The target is a response regulator from Weeksella, possibly a single domain of it.

Target sequence: MQILVVEDDKRISDFLTKGLEENGYLVTLCKTAEEVIENYLDLQWDLFIVDVMLPGIDGRQLVQTLRYKKITAPILMLSALNTV

Starting nanobody, numbered sequentially along the chain: QVQLVESGGGSVQAGGSLRLSCAASGNTSGIYQMGWFRQAPGKEREGVAALFVILNLAYYADSVKGRFTVSLDNAKNTVYLQMNSLKPEDTALYYCAAIEQEEDEEEGEFNLLDYWGQGTQVTVSA

This is the structural model for those sequences.
Amino acid sequence: MQILVVEDDKRISDFLTKGLEENGYLVTLCKTAEEVIENYLDLQWDLFIVDVMLPGIDGRQLVQTLRYKKITAPILMLSALNTV
Amino acid sequence: QVQLVESGGGSVQAGGSLRLSCAASGNTSGIYQMGWFRQAPGKEREGVAALFVILNLAYYADSVKGRFTVSLDNAKNTVYLQMNSLKPEDTALYYCAAIEQEEDEEEGEFNLLDYWGQGTQVTVSA
Repeated sequence: MQILVVEDDKRISDFLTKGLEENGYLVTLCKTAEEVIENYLDLQWDLFIVDVMLPGIDGRQLVQTLRYKKITAPILMLSALNTV
Repeated sequence: QVQLVESGGGSVQAGGSLRLSCAASGNTSGIYQMGWFRQAPGKEREGVAALFVILNLAYYADSVKGRFTVSLDNAKNTVYLQMNSLKPEDTALYYCAAIEQEEDEEEGEFNLLDYWGQGTQVTVSA
């Protein structure tokens, strides 16, 4: 029930947080992959939602890091339906 | 491979309603997002409504909020667009689209693929 959302665009993050919380999920929002790596890997997450386009360490690199650290929770990448 | 087939288009007078369907077939296990786009003559294609399938979370273009509803029948792998209070400016070719995500979990590598239907025409007369 706990979802970590990694998204630096406030419009997208507000939409996701509001919608997910209205569906009964607990949402934590990070704006960067660095913040996730530094502060949130010692917690248990049921789902990651990760924007591909992040400043600094990008979303693909974050996912590789999560899997390298043996985190097996599902990851959804934010996709082009809202950007194309 | 995923194939998308739209249906339900047609002609209606302003204020009327239509329901579009988009049936997904093939290997749909990686589809996590499905949605509707539209393209009117002489205009660029625009997003209308989309659903994060796993999360059942819907979002809409401002021009259709409160009038259109997207929904999913998981058992049939079919997404619907219920269009109410239709206006002439809603006249367009409506496309279904889907996003597939494949991951190599061992290496954390992703492949994102999009699929498009052929389109179904919606015509709203004044």

All structures and outcomes here are computational, with every change in binding predicted and not measured.

Round 1 makes A50Y/G108Y. The binder's Ala50, in CDR2, grazes target Leu81, and Gly108, in CDR3, skims the target's Arg60 to Arg67 helix. The calculation favors the pair, which is kept. Tyr50 meets target Leu81, Asn82 and Val84, while Tyr108 lies along Gln64, Arg67 and Tyr68. Both rings probably cover surface that the small residues left open.

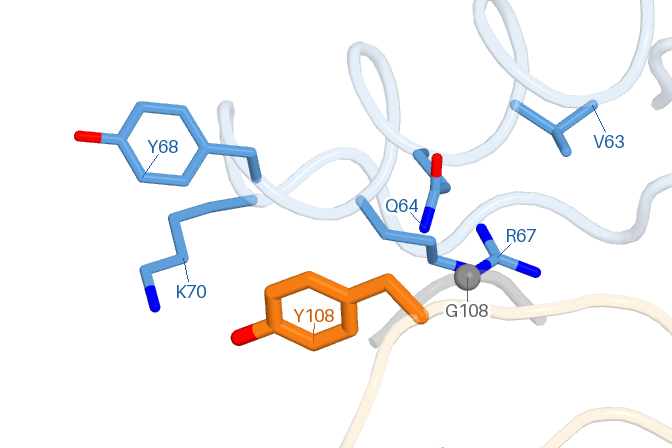
G108Y beside target Gln64, Arg67 and Tyr68, with the old side chain gray, the new one orange and the target blue. Here and below, any dashes link polar atoms that lie close in one sampled model; the description keeps to bonds found in a majority of the models.

Round 2 tries Y50G/A58V in CDR2. Tyr50 covers the target's Leu81 loop, and Ala58 brushes target Phe15. The modelled interaction gets weaker, so both mutations are dropped. Gly50 has no steady partner and Val58 adds little, which points to the missing ring as the likely cost.

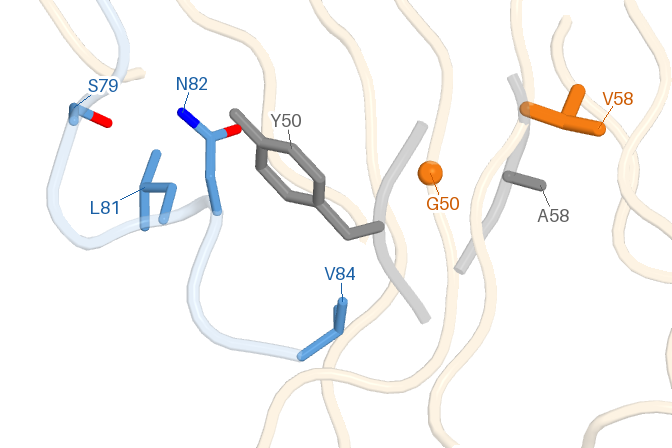
Y50G/A58V near target Leu81, Asn82 and Val84.

Round 3 brings L55T/Y59N, also in CDR2. Leu55 rests against target Leu20, and Tyr59 against Arg11, Phe15 and Val84. This variant is inferior by the score and is set aside. Thr55 only grazes target Tyr25, and Asn59 no longer reaches Arg11. Threonine may be too short and polar to cover Leu20.

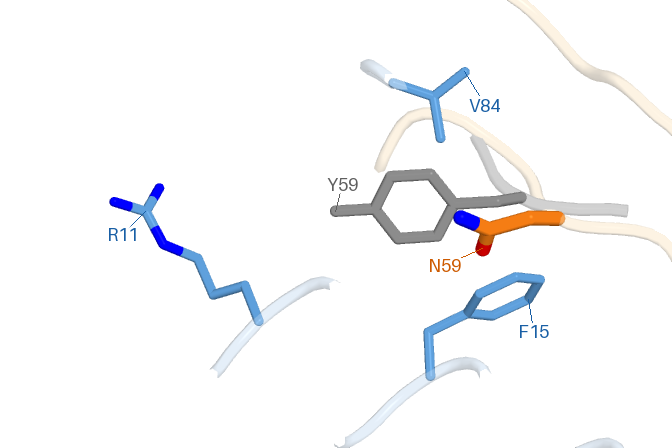
Y59N with target Arg11, Phe15 and Val84.

Round 4 tests Q33E/F110I. Gln33, in CDR1, hydrogen-bonds to the target backbone at Met77 and Ser79. Phe110, in CDR3, touches target Val63, Ile75 and Met77, with a backbone hydrogen bond to Arg60. The change is computed to be strongly favorable and becomes the best design so far. Glu33 contacts target Leu78 and hydrogen-bonds to Ser79 and the Ala80 backbone, while Ile110 retains the ring's partners. A carboxylate may suit these loop donors and a compact side chain the hydrophobic patch, but their shares cannot be separated.

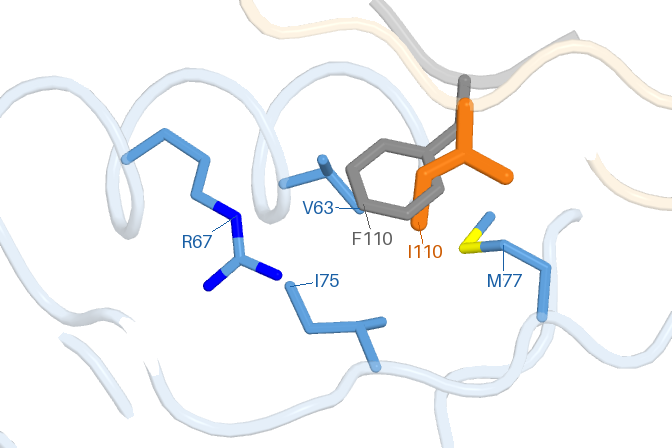
F110I among target Val63, Ile75 and Met77.

Round 5 introduces Y59L/L112F. Tyr59 now hydrogen-bonds to target Arg11 and touches Phe15, Leu81 and Val84, while Leu112, in CDR3, contacts Met77. The calculation strongly disfavors the pair, and it is discarded. Leu59 retains only Phe15, and Phe112 trades Met77 for target Val52, Arg60 and Ser79. Lost polarity at 59 or excess bulk at 112 could be responsible.

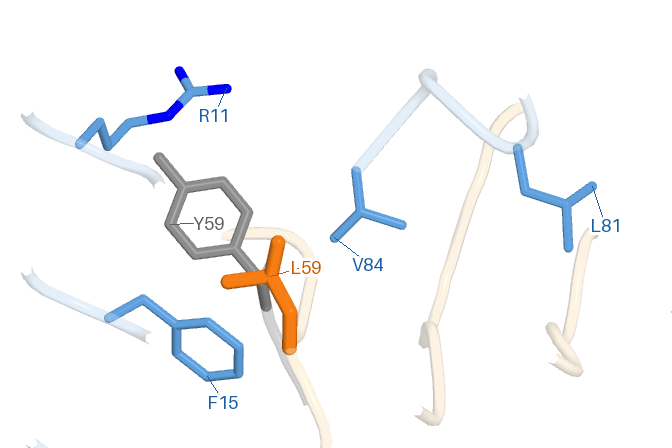
Y59L near target Arg11, Phe15, Leu81 and Val84.

Round 6 makes Y108F/I110A. Tyr108 lies along target Gln64, Arg67 and Tyr68, and Ile110 covers Val63, Ile75 and Met77. The modelled interaction becomes much weaker, and neither mutation stays. Phe108 has the same partners as tyrosine, but Ala110 keeps only Val63, so an underfilled hydrophobic patch is the likelier cause.

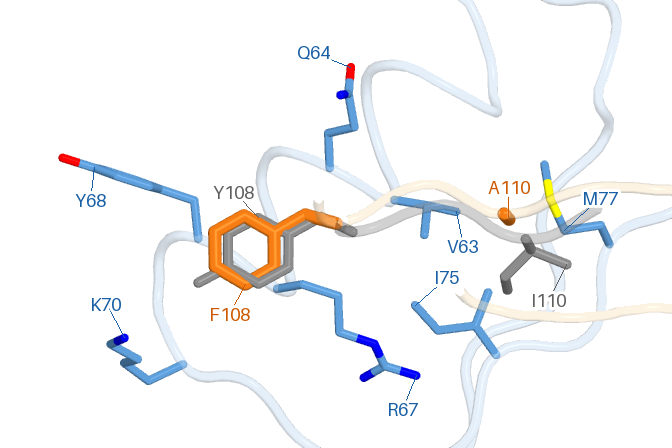
Y108F/I110A with target Val63, Arg67, Tyr68, Ile75 and Met77.

In round 7 the mutations are Y50R/Y59F. Tyr50 touches target Phe15, Ala80, Leu81 and Val84, next to Tyr59 and its bond to target Arg11. They are predicted to be very harmful and are left behind. The binder shifts, with Arg50 just reaching target Ser79, Phe59 meeting Phe15 and Leu16, and Glu33 losing its bonds to Ser79. A charge probably replaces the ring poorly on this largely nonpolar surface, and Phe59 lacks the hydroxyl for Arg11.

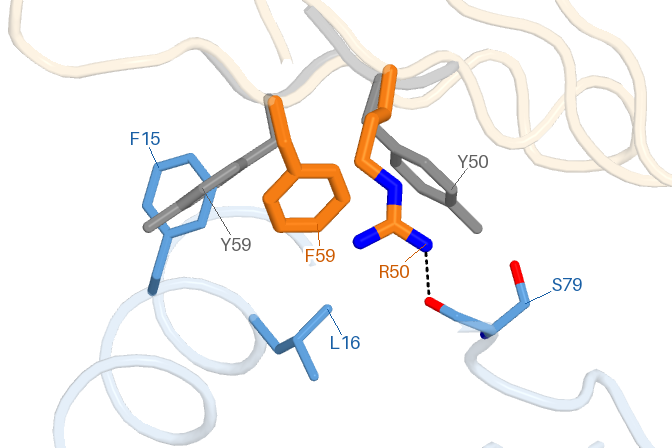
Y50R/Y59F near target Phe15, Leu16 and Ser79, with the old binder overlaid on the new pose.

Round 8 tries L55I/Y108D. Leu55 contacts target Leu20 and Asn23, and Tyr108 spans Gln64, Arg67 and Tyr68. The result is inferior by the score and is not retained. Ile55 keeps only Leu20, and Asp108 loses Tyr68 without forming a salt bridge to Arg67. Reduced coverage at either site may matter.

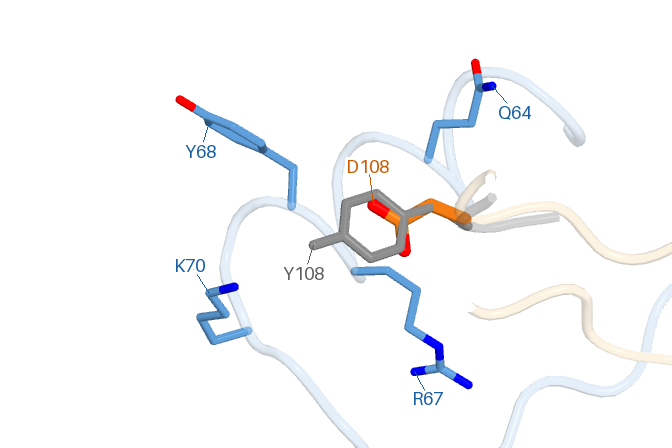
Y108D beside target Gln64, Arg67 and Tyr68.

Round 9 tests F52Y/Y59Q. Phe52, in CDR2, sits against target Leu76 and Leu78, while Tyr59 touches Arg11, Phe15, Leu81 and Val84. The modelled interaction gets stronger, making this the best design so far. Tyr52 contacts target Phe15, Leu16 and Leu78 and hydrogen-bonds to Asn82. Gln59 keeps Phe15 and Val84, and the backbone of framework Gly47 bonds to target Thr83. The added hydroxyl plausibly anchors the target loop, perhaps helped by a slimmer neighbor at 59.

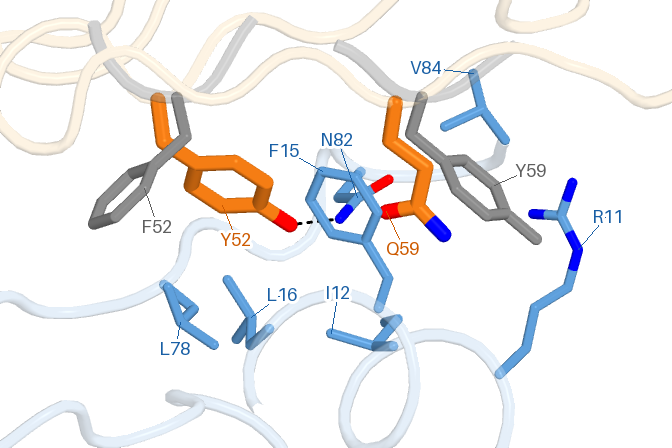
F52Y/Y59Q with target Phe15, Leu16, Leu78, Asn82 and Val84.

Round 10 makes L57F/Y108W. Leu57, in CDR2, lies against target Phe15, Gly19 and Leu20, and Tyr108 against Gln64, Arg67 and Tyr68. The pair is computed to be highly unfavorable and is dropped. No reliable binding arrangement emerges, so new contacts cannot be read. Either larger side chain might crowd its helix.

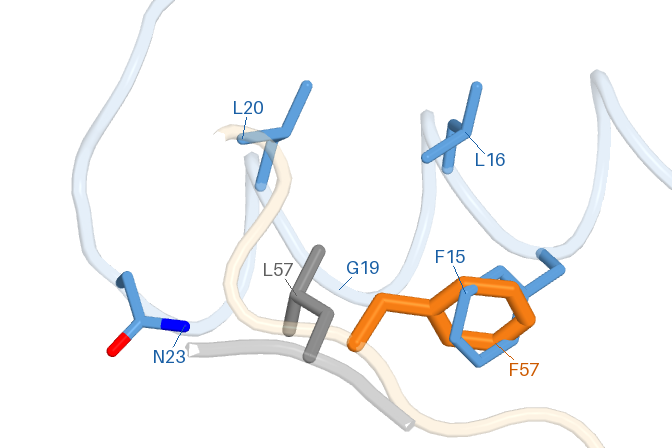
L57F near target Phe15, Gly19 and Leu20, overlaid on the earlier design's pose.

Round 11 combines L57F/A58T, changing the same leucine and the alanine that brushes target Phe15. Far inferior by the score, this variant is also discarded. Its placement is again uncertain. The shared Phe57 is the natural suspect, since a ring may not fit where leucine approaches target Gly19.

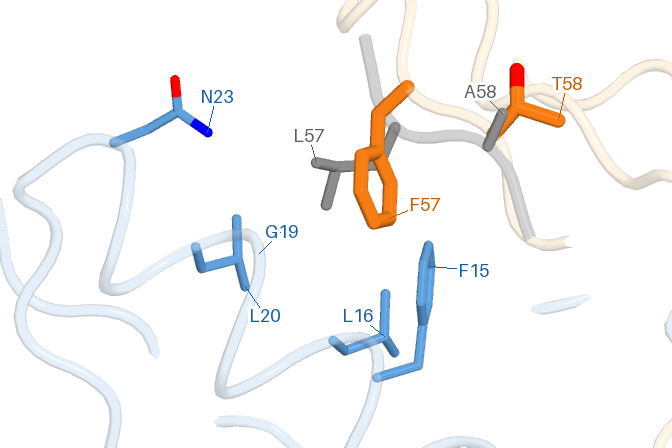
L57F by target Phe15, Gly19 and Leu20, with the variant superposed on the earlier pose.

Round 12 brings L57E/E103L. Leu57 covers the target helix around Gly19, and Glu103, in CDR3, forms a salt bridge with target Arg67. The calculation strongly disfavors these mutations, and they are not kept. The complex cannot be modelled with confidence. Placing a charge on a nonpolar patch and removing a charge pair could each contribute.

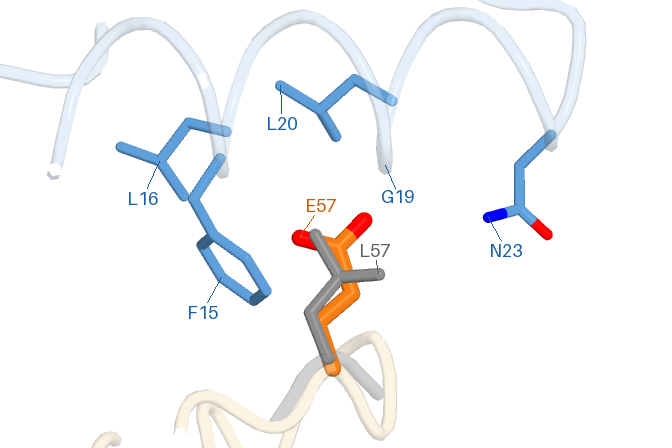
L57E near target Phe15, Gly19 and Leu20, shown in the earlier design's pose.

Round 13 makes Y50A/Q59Y, restoring both starting residues. Tyr50 touches target Leu81 and Asn82, and Gln59 touches Phe15 and Val84. The modelled interaction weakens sharply, so the best design so far stands. Ala50 has no steady contact, Tyr59 reaches only Phe15, and the bonds to target Ser79 and Thr83 disappear. As in round 2, the ring at 50 seems to support the interface with this loop.

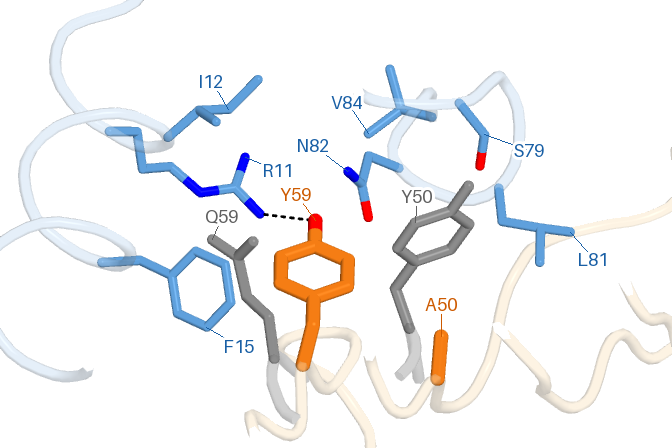
Y50A/Q59Y with target Phe15, Leu81, Asn82 and Val84.

Round 14 tries Y52L/E107I. Tyr52 joins target Phe15, Leu16, Leu78 and Asn82, whereas Glu107, in CDR3, only skims Gln64. The change is predicted to be very harmful and is set aside. With no dependable model of the complex, the cause is uncertain, though losing both ring and hydroxyl at 52 seems likelier than altering the marginal 107.

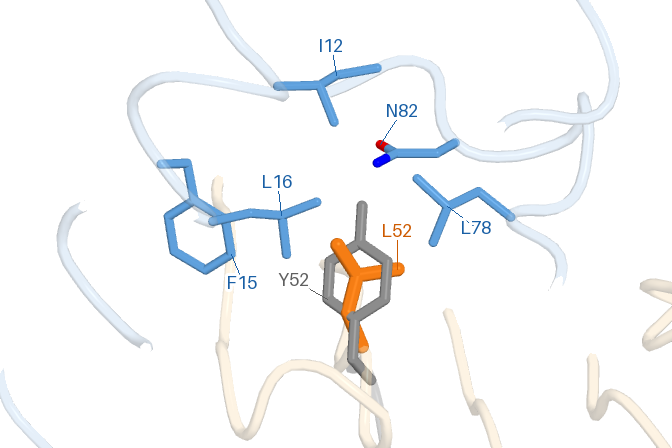
Y52L among target Phe15, Leu16, Leu78 and Asn82, overlaid on the earlier pose.

Round 15 returns two phenylalanines with Y52F/I110F. Tyr52 hydrogen-bonds to target Asn82, and Ile110 covers Val63, Ile75 and Met77 while its backbone bonds to Arg60. This is computed to be unfavorable and is not adopted. Phe52 and Phe110 keep most of their neighbors, but both hydrogen bonds go, as does the one to target Thr83. These polar links may matter more than added bulk.

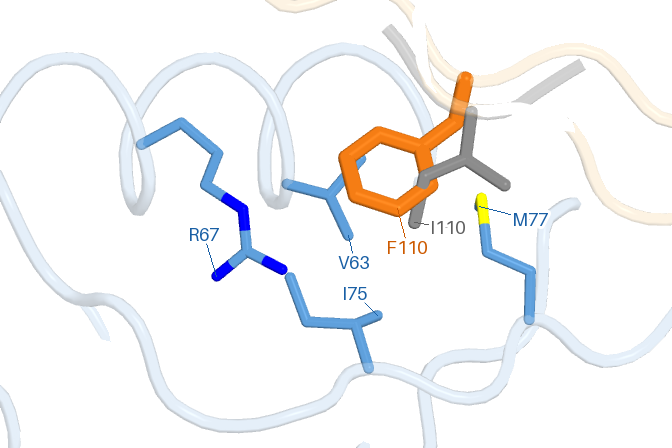
I110F with target Val63, Arg67, Ile75 and Met77.

Round 16 tests L55Y/L57I. Leu55 now nestles among target Leu20, Ile49 and Leu76, and Leu57 lies against Phe15, Gly19 and Leu20. The pair is far inferior by the score and is dropped. The binder finds no convincing position. Tyrosine may be too large at 55, or isoleucine's branch near the backbone may fit poorly at 57.

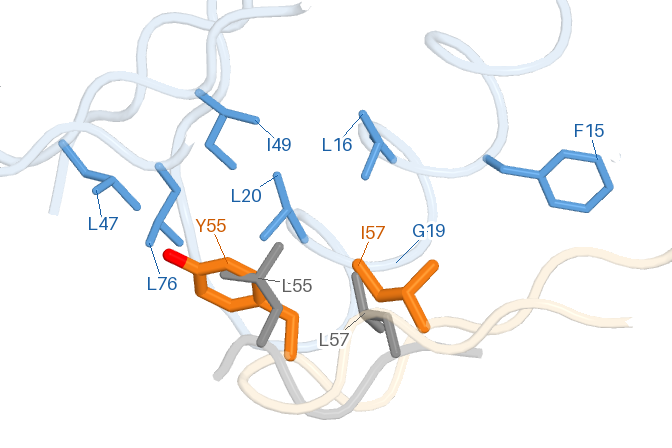
L55Y/L57I near target Phe15, Leu20, Ile49 and Leu76.

Round 17 introduces L55I/L112A. Leu55 touches target Leu20, Ile49 and Leu76, and Leu112 touches Met77 and Ser79. The modelled interaction gets much weaker, and both leucines stay. Ile55 reaches only Leu20, and Ala112 has no lasting contact. New hydrogen bonds to target Ser79 apparently cannot offset the lost hydrophobic packing.

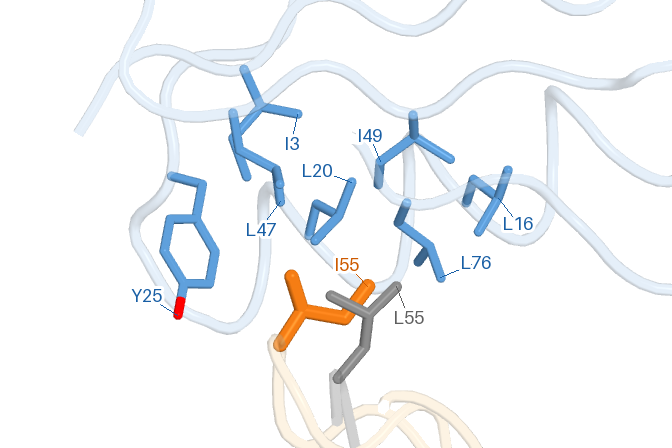
L55I with target Leu20, Ile49 and Leu76.

Round 18 makes Y50K/L112F. Tyr50 rests against target Leu81 and Asn82, and Leu112 against Met77 and Ser79. The calculation strongly disfavors the variant, which is discarded. Lys50 loses Leu81, while Phe112 adds target Val52 and Arg60. As in round 5, binder Glu33 loses target Leu78, so the larger ring may disturb its surroundings, though the lysine could equally be at fault.

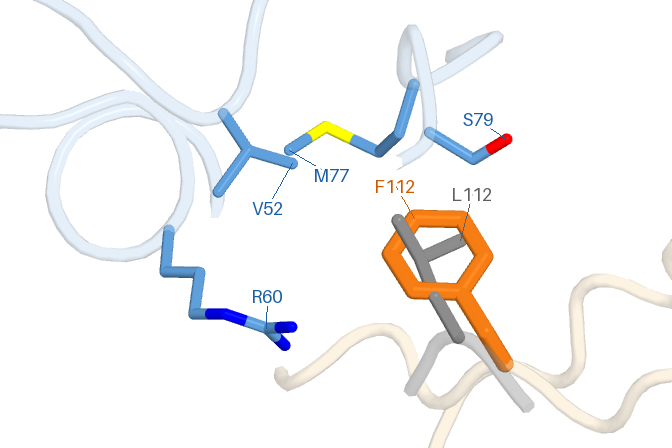
L112F among target Val52, Arg60, Met77 and Ser79.

The best design overall comes from round 9. It carries Q33E/A50Y/F52Y/Y59Q/G108Y/F110I and is far superior to the start by the score, with a confidently modelled interface.

Final sequence: QVQLVESGGGSVQAGGSLRLSCAASGNTSGIYEMGWFRQAPGKEREGVAYLYVILNLAQYADSVKGRFTVSLDNAKNTVYLQMNSLKPEDTALYYCAAIEQEEDEEEYEINLLDYWGQGTQVTVSA

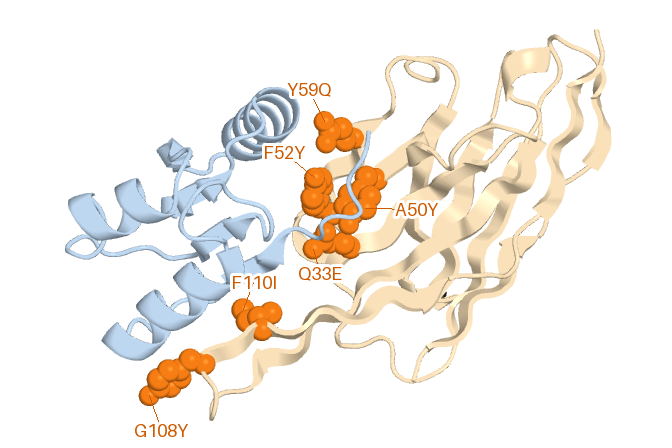
The final complex, with the target pale blue, the binder pale orange and the mutated side chains as orange spheres.

For this target, the predictions favor hydrophobic coverage held in place by hydrogen bonds, although paired mutations leave each position's share uncertain. In CDR2, they favor Tyr50 over target Leu81, Tyr52 between Phe15, Leu16 and Leu78 with its hydroxyl reaching Asn82, and Gln59 alongside Tyr52. Leucine is preferred at 55 and 57, against the target's Leu20 patch. In CDR1, Glu33 supplies an acceptor for the target backbone at Ser79.

In CDR3, the predictions favor Tyr108 along target Gln64, Arg67 and Tyr68, and medium aliphatic side chains, Ile110 and Leu112, around Met77. The best design also retains Gln101, bonded to the target strand's backbone, and Glu103, paired with target Arg67. The calculations argue against tiny or positively charged residues at 50, replacing leucine at 55 or 57, and alanine or phenylalanine at 110 or 112.